User: The target is a ribonuclease PIN domain-containing protein: MYVLDSSAFIHDFHTTEQTATIPLVREELEDESAYRYDAMEGSGMHIHIPNDDTTEKVERAARESGDLEVLSNTDVRLVAASFELDATLVTDDYAMQNVAEKLNVAVEVIAREGIDEQRQWLYQCQGCGREFDEEKDRCPICGSELARKNPS

The starting minibinder is: SYLFRDPRYYMAIKSFVRGEDREEILREYGISPEEFRRAAREFLDYRYRRGRISKLEYDRRIRRLNQ

This is the structural model for those sequences.
């Protein structure tokens, strides 16, 4: 079983294994990645809510590894869900990999060697300043207009 | 590629986010000020774009990085 981070939907991760994610991941997705999420949910992807005891265990492990300040609420819950489901966490986020390893949670990294995604951000939210790799009608986070950036 | 995927740069960024002194971090990890600024900016931008850092926290960390 795989627990999917938002990066799995953004990079169109494919598997024949059973899949799960957490509710917070859907809130981060928009346009094509949101369509992928919705299609996978309709095809039997499990939506898991980790319990508070497990999230506290993850936070303690992160404190011990020095990663607590770099983890989000979403990150903690993704690791917790992976722990509870005895699943492999699919992510490209390095902070979660360290904490997952400490908890003996397997991680599959979706980053490809030589792939540089920093140059793919062509659009910027005019309200919050977040950057996106594709044109959107509105920022999925704050609802403001996007503007095309000049690539450099 | 993202510099923060290299463990040395990631460890330096983690120390910075915890509030440790930048000059000590650069000496400890053998990273130039320019390389560190780029790696930390890439990390913060990456996390912010994914919704994993609030705007308030992102702005605070960017301001500190630019000092």
């Amino acid at each position: 079983m795989y627990v999917l981070d938002s990066s799995a939907f953004i990079h169109d991760f494919h598997t024949t294994e059973q899949t799960a994610t957490i509710p917070l991941v859907r809130e981060e997705l928009e346009d094509e990645s949101a369509y992928r999420y919705d299609a996978m949910e309709g095809s039997g992807m499990h939506i898991h809510i980790p319990n508070d005891d497990t999230t506290e265990k993850v936070e303690r492990a992160a404190r011990e590894s020095g990663d607590l300040e770099v983890l989000s609420n979403t990150d903690v819950r993704l690791v917790a869900a992976s722990f509870e489901l005895d699943a492999t966490l699919v992510t490209d986020d390095y902070a979660m990999q360290n904490v997952a390893e400490k908890l003996n949670v397997a991680v599959e990294v979706i980053a490809r060697e030589g792939i540089d995604e920093q140059r793919q951000w062509l659009y910027q939210c005019q309200g919050c300043g977040r950057e996106f790799d594709e044109e959107k009608d509105r920022c999925p986070i704050c609802g403001s207009e996007l503007a095309r950036k000049n690539p450099s | 590629s993202y510099l923060f995927r290299d463990p040395r740069y990631y460890m330096a960024i983690k120390s910075f986010v915890r509030g440790e002194d930048r000059e000590e971090i650069l000496r400890e990890y053998g990273i130039s000020p320019e390389e560190f600024r780029r790696a930390a900016r890439e990390f913060l931008d990456y996390r912010y774009r994914r919704g994993r850092i609030s705007k308030l926290e992102y702005d605070r960390r960017i301001r500190r990085l630019n000092q």

How does it sit?

Advisor: Its first helix lies against target residues Ser65 to Val70, while its third helix and the following loop point arginines at the target's acidic Asp5, Glu28, Asp75, Asp92 and Asp93. All structures and binding effects here are computed, not measured. Each trial makes substitutions in the best binder so far, the parent sequence, and is compared with it.

User: Binder Ser1 has no steady contact, while Arg47 forms salt bridges with target Asp75 and Asp93 and hydrogen-bonds to the Val70 backbone. Is S1G+R47Q predicted to strengthen or weaken binding?

Advisor: Predicted to weaken it. No reliable pose emerges. Neutral glutamine cannot form those salt bridges, a likely cause, though neither substitution is isolated.

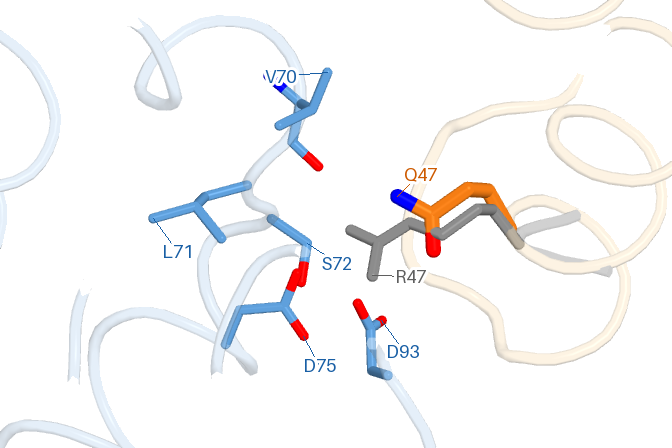
R47Q is overlaid on the parent pose near target Asp75 and Asp93, with the old side chain gray, the new one orange and target residues blue. These views use one predicted model apiece and draw its polar contacts as dashes; the description keeps to bonds found in a majority of the models.

User: Binder Lys14 pairs with target Asp67, and Tyr46 hydrogen-bonds to target Asp92. Does K14H+Y46N loosen or tighten the grip?

Advisor: Loosens it, in the prediction, leaving the placement uncertain. Both replacements are shorter and histidine is mostly neutral, so they may miss those aspartates.

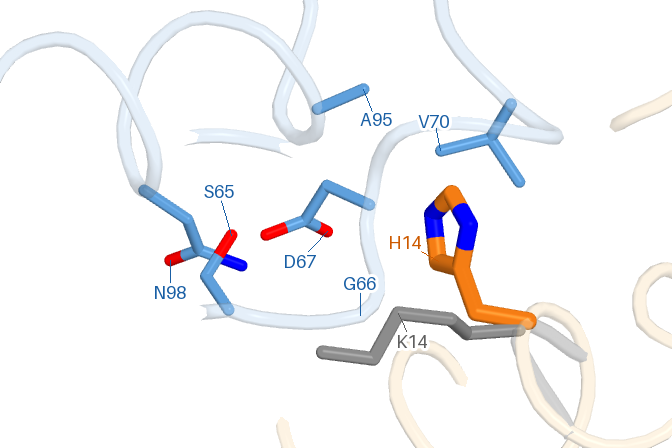
K14H is overlaid near target Ser65, Gly66 and Asp67.

User: Binder Arg49 touches target Glu131, and Arg52 bridges target Asp5, Glu28 and Asp75. Is R49E+R52Y harmful or helpful?

Advisor: Harmful, apparently, with no dependable pose predicted. Tyrosine probably cannot replace a positive charge shared among three carboxylates, and Glu49 may add repulsion.

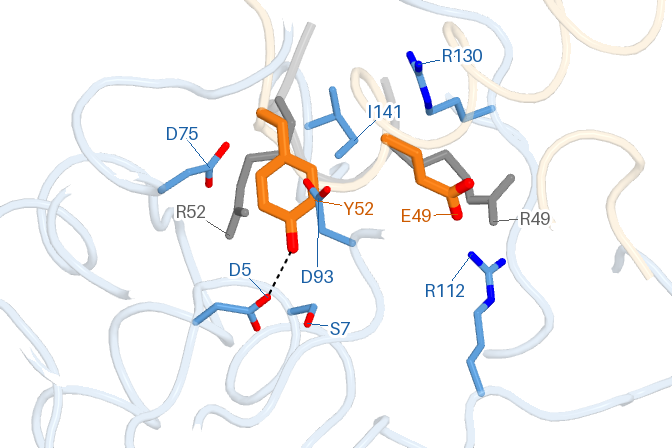
R49E+R52Y is shown with target Asp5, Asp75 and Arg130.

User: What would you expect from R49H+R50D, which changes that same Arg49 and the binder arginine paired with target Asp92?

Advisor: Expect weaker binding, likely. The pose is unresolved, but aspartate at position 50 would plausibly repel its predecessor's partner.

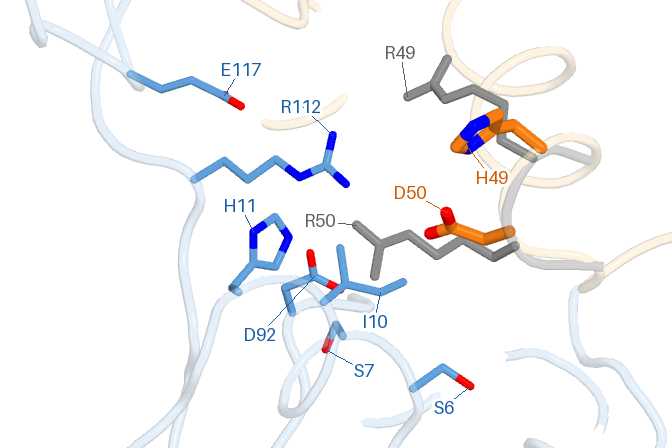
R49H+R50D is shown with target Ile10, Asp92 and Arg112.

User: Binder Tyr10 hydrogen-bonds to target Asp67, and Arg61 to the target's Glu69 backbone. How should Y10D+R61L rank against the parent sequence?

Advisor: Below it, as computed, with no convincing placement. Neither new side chain normally donates a hydrogen bond, so both links are probably lost.

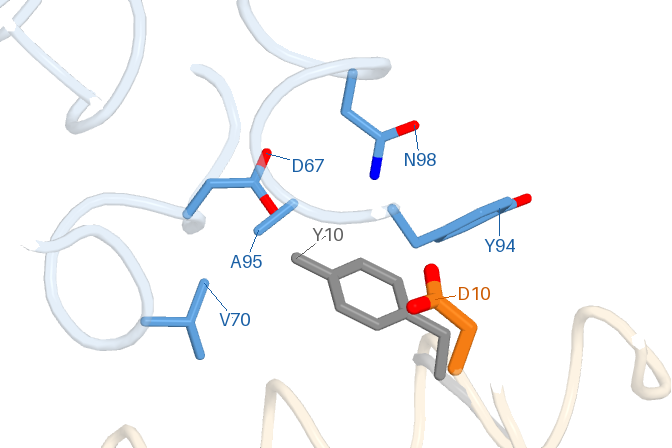
Y10D is overlaid near target Asp67, Tyr94 and Ala95.

User: R47K+R50Y+R61N replaces binder arginines touching target Asp75, Asp92 and Glu69, respectively. Is binding predicted to strengthen or weaken?

Advisor: To weaken, and no clear pose results. Lysine retains its charge, so suspicion falls more on the two neutral replacements.

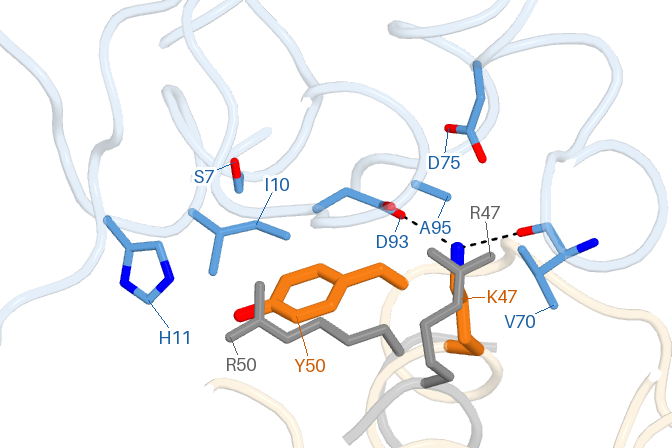
R47K+R50Y is shown with target Ile10, Asp75 and Asp93.

User: Binder Arg47 holds target Asp75 and Asp93, and Tyr48 hydrogen-bonds to the target's Cys128 backbone. Does R47K+Y48F weaken or strengthen the grip?

Advisor: Neither, the predicted grip is essentially unchanged, so the parent sequence stays. Lys47 keeps both salt bridges and the bond to target Val70. Phe48 loses contact, while the binder shifts and its Arg5 backbone bonds to target Tyr94, perhaps compensating.

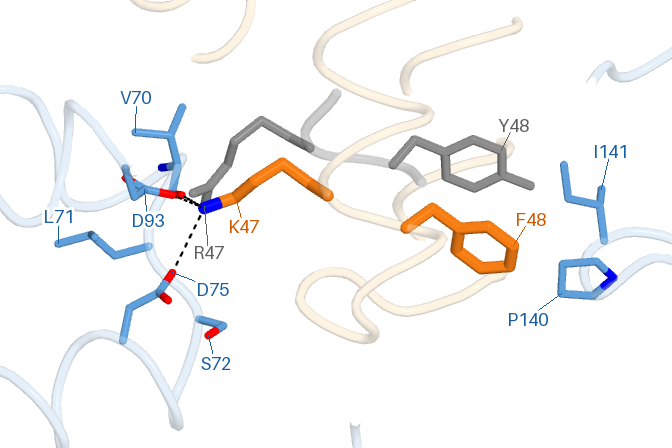
R47K+Y48F is shown with target Val70, Asp75, Asp93 and Ile141.

User: Binder Lys14 contacts target Ser65, Gly66 and Asp67, while Glu42 has no steady partner. Is K14R+E42K harmful or helpful?

Advisor: Very helpful, by prediction, and this becomes the parent sequence. Arg14 keeps those contacts and also reaches target Val70. The pose shifts, bonding the binder's Arg5 backbone to target Tyr94. Lys42 has no steady partner either, but its charge may suit this acidic target, so either substitution could be responsible.

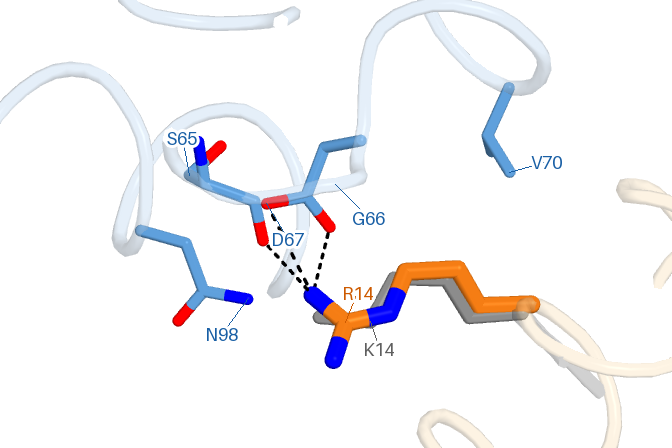
K14R is shown with target Ser65, Asp67 and Val70.

User: Binder Tyr2 now touches target Tyr94 and Val109 and hydrogen-bonds to Gln97, while Tyr10 bonds to target Asp67. What would you expect from Y2E+Y10W?

Advisor: Expect much weaker binding. Glu2 makes no steady contact, and Trp10 lies against target Tyr94 and Ala95 without the Asp67 bond. Binder Arg5, Pro7 and Phe43 lose contacts as the pose moves, apparently outweighing gains at Tyr46 and Arg50.

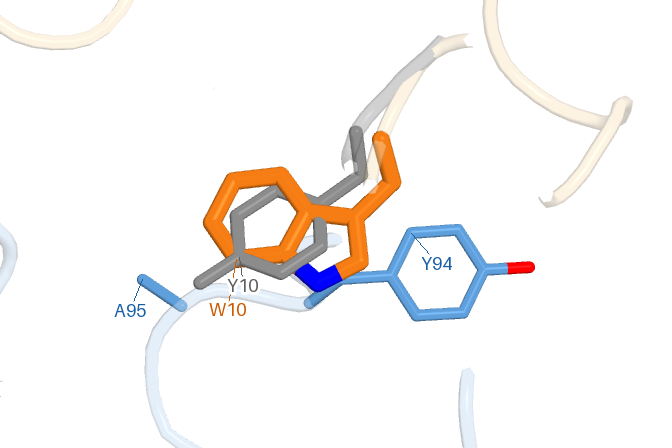
Y10W is shown with target Tyr94 and Ala95.

User: Binder Pro7 and Tyr10 both rest against target Tyr94. Where should P7L+Y10D rank?

Advisor: Far below the parent sequence in predicted binding, with no trustworthy pose. Asp10 would remove aromatic packing and put a negative charge near target Asp67. Leucine's share is unclear.

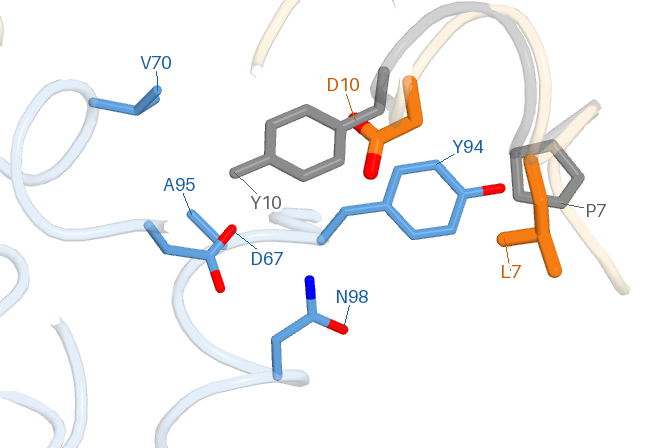
P7L+Y10D is overlaid near target Asp67, Tyr94 and Ala95.

User: Y10F+R52S changes the binder tyrosine bonded to target Asp67 and the arginine among target Asp5, Glu28 and Asp75. Is it predicted to strengthen or weaken binding?

Advisor: To weaken it greatly, leaving the pose undetermined. Phenylalanine lacks the bonding hydroxyl and serine lacks arginine's reach and charge. Either loss could matter.

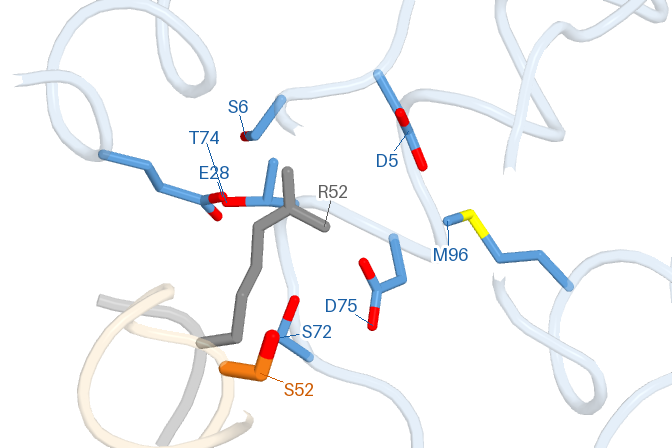
R52S is shown with target Asp5, Glu28 and Asp75.

User: The binder's Phe4 backbone bonds to target Tyr94, Glu35 has no steady contact, and Arg61 bonds to target Glu69. Does F4K+E35D+R61H loosen or tighten the grip?

Advisor: Loosens it sharply, as modelled, with no settled placement. Histidine may fall short of the Glu69 backbone. Lysine could still make a backbone bond, so that contact does not explain any effect of F4K.

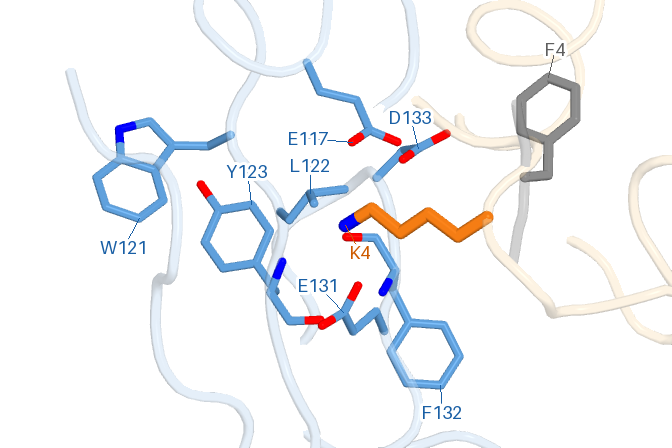
F4K is overlaid near target Trp121, Tyr123 and Phe132.

User: Binder Tyr2 contacts target Tyr94, Gln97 and Val109, while Arg49 currently has no steady partner. Is Y2L+R49M harmful or helpful?

Advisor: Helpful, the prediction suggests, and both carry forward. In a shifted pose, Leu2 touches target Asp92 and bonds to it backbone to backbone. Met49 nestles against target Phe132, Lys136 and Pro140, whose rings and carbon chains plausibly suit a flexible nonpolar residue. Binder Lys42 also pairs with target Glu131, and binder Asp45 and Arg41 approach target Arg130. Neither substitution earns sole credit.

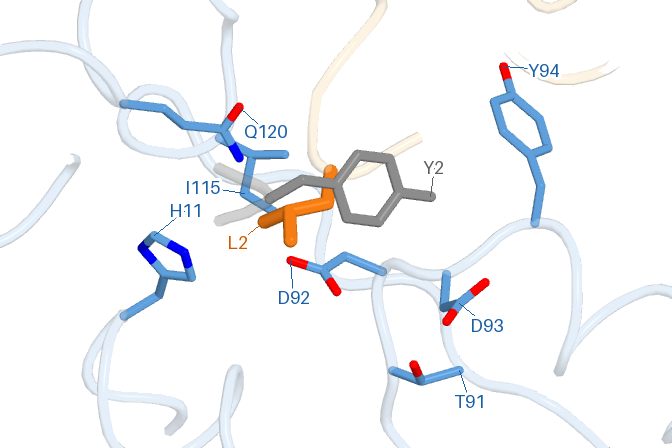
Y2L is shown with target Asp92, Asp93 and Tyr94.

User: What would you expect from L2K+R61D, given binder Leu2's contact with target Asp92 and Arg61's bond to target Glu69?

Advisor: Expect far weaker binding, probably. Both positions lose contact, although binder Ser1 gains target Glu117 and Phe4 gains target Trp121. Aspartate cannot replace arginine as a donor and may be repelled by Glu69.

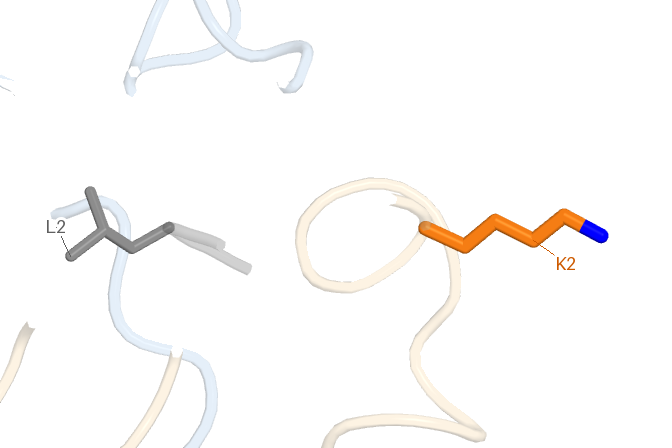
L2K is shown with no target residue close enough to draw.

User: Binder Met11 and Asp21 have no steady contacts, and Phe43 leans on target Val70. How should M11E+D21N+F43Y rank?

Advisor: Above the parent sequence, by prediction, and it takes over that role. Glu11 and Asn21 stay out of contact, Tyr43 only grazes Val70, and binder Arg50 gains a salt bridge to target Asp133. That may help, but the contacts do not reveal which substitution matters.

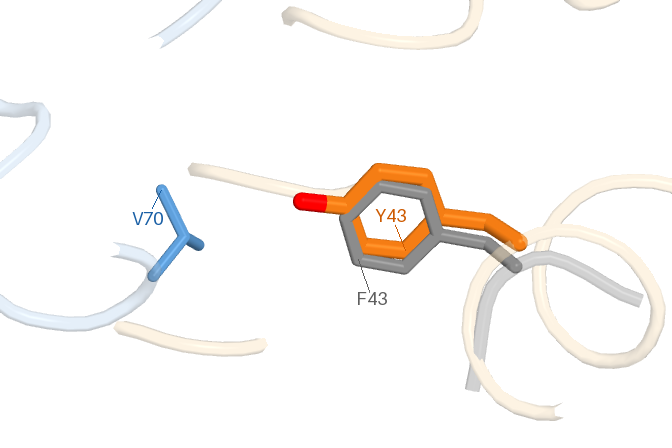
F43Y is shown with target Val70.

User: Binder Arg41 sits near the like-charged target Arg130, and Arg47 bridges target Asp75 and Asp93. Is R41E+R47L predicted to strengthen or weaken binding?

Advisor: To weaken it greatly. Glu41 pairs with Arg130, but Leu47 merely rests on target Glu69 and Val70, and binder Val17 and Arg18 lose their contacts there as the pose shifts. Leaving two aspartates without that positive charge probably costs more than the new pair provides.

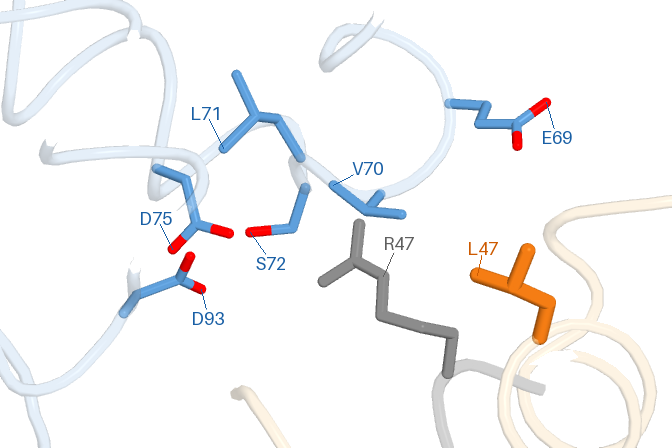
R47L is shown with target Glu69, Val70, Asp75 and Asp93.

User: Binder Lys42 pairs with target Glu131, Arg50 with target Asp92 and Asp133, and Arg52 with target Asp5, Glu28 and Asp75. Does K42L+R50H+R52H weaken or strengthen the grip?

Advisor: Weakens it severely in the prediction, which yields no credible pose. Leucine and the mostly neutral histidines are unlikely to sustain those salt bridges.

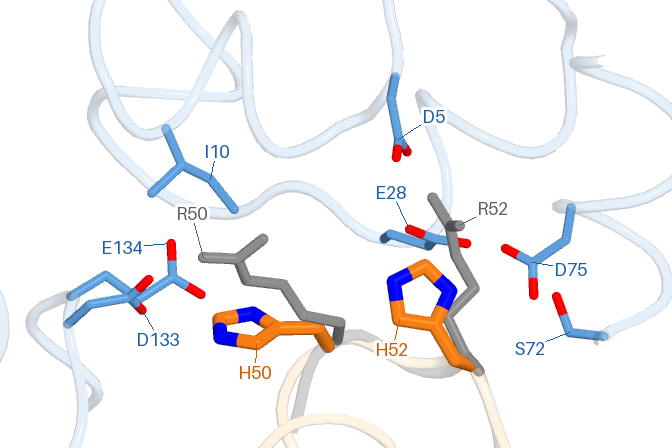
R50H+R52H is overlaid near target Asp5, Glu28, Asp75 and Asp133.

User: Binder Arg47 holds target Val70, Asp75 and Asp93, while Arg50 holds target Ile10, Asp92 and Asp133. Is R47K+R50M harmful or helpful?

Advisor: Very harmful, as computed. Lys47 keeps its salt bridges but loses the Val70 bond, and Met50 touches target Ser6, Ser7 and Ile10 with no charge to pair. The binder shifts, and its Lys42 loses contact. Since R47K is tolerated alongside Y48F, R50M is the likelier cause, though that comparison involves a different parent sequence.

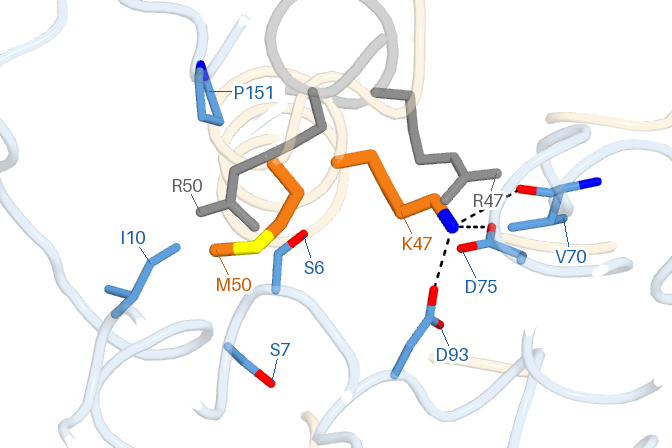
R47K+R50M is shown with target Ser7, Ile10, Asp75 and Asp93.

User: Which design is best overall?

Advisor: The one carrying Y2L+M11E+K14R+D21N+E42K+F43Y+R49M, predicted to bind far better than the start, with a confidently modelled interface: SLLFRDPRYYEAIRSFVRGENREEILREYGISPEEFRRAARKYLDYRYMRGRISKLEYDRRIRRLNQ

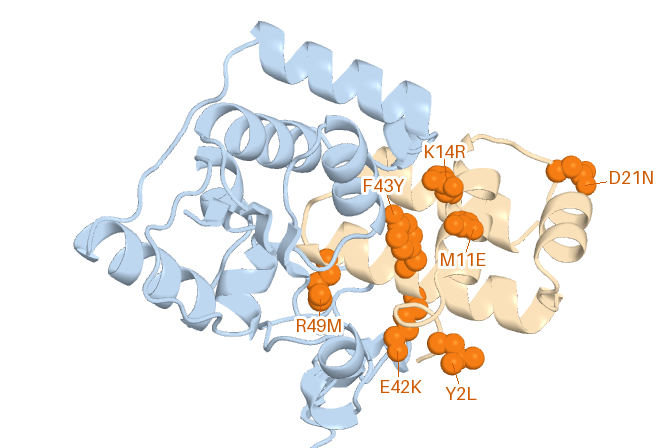
The final complex shows the target in pale blue, the binder in pale orange and the substituted side chains as orange spheres.

User: What does this target want from a binder?

Advisor: The predictions favor long, positive side chains facing its acids: binder Arg47 at target Asp75 and Asp93, Arg50 at target Asp92 and Asp133, and Arg52 at target Asp5, Glu28 and Asp75. On the first helix, they favor Tyr10, with both ring and hydroxyl, and Arg14 at target Asp67, supported by binder Pro7 against target Tyr94 and binder Val17 and Arg18 around target Glu69. Binder position 61 appears to need a long hydrogen-bond donor.

They also favor nonpolar Met49 against target Phe132 and Pro140, and positive Lys42 beside target Glu131, though each arrives with another substitution. They disfavor neutral residues at binder positions 47, 50 and 52 and aspartate at 10, 50 or 61. Because every trial combines substitutions, these preferences remain inferences.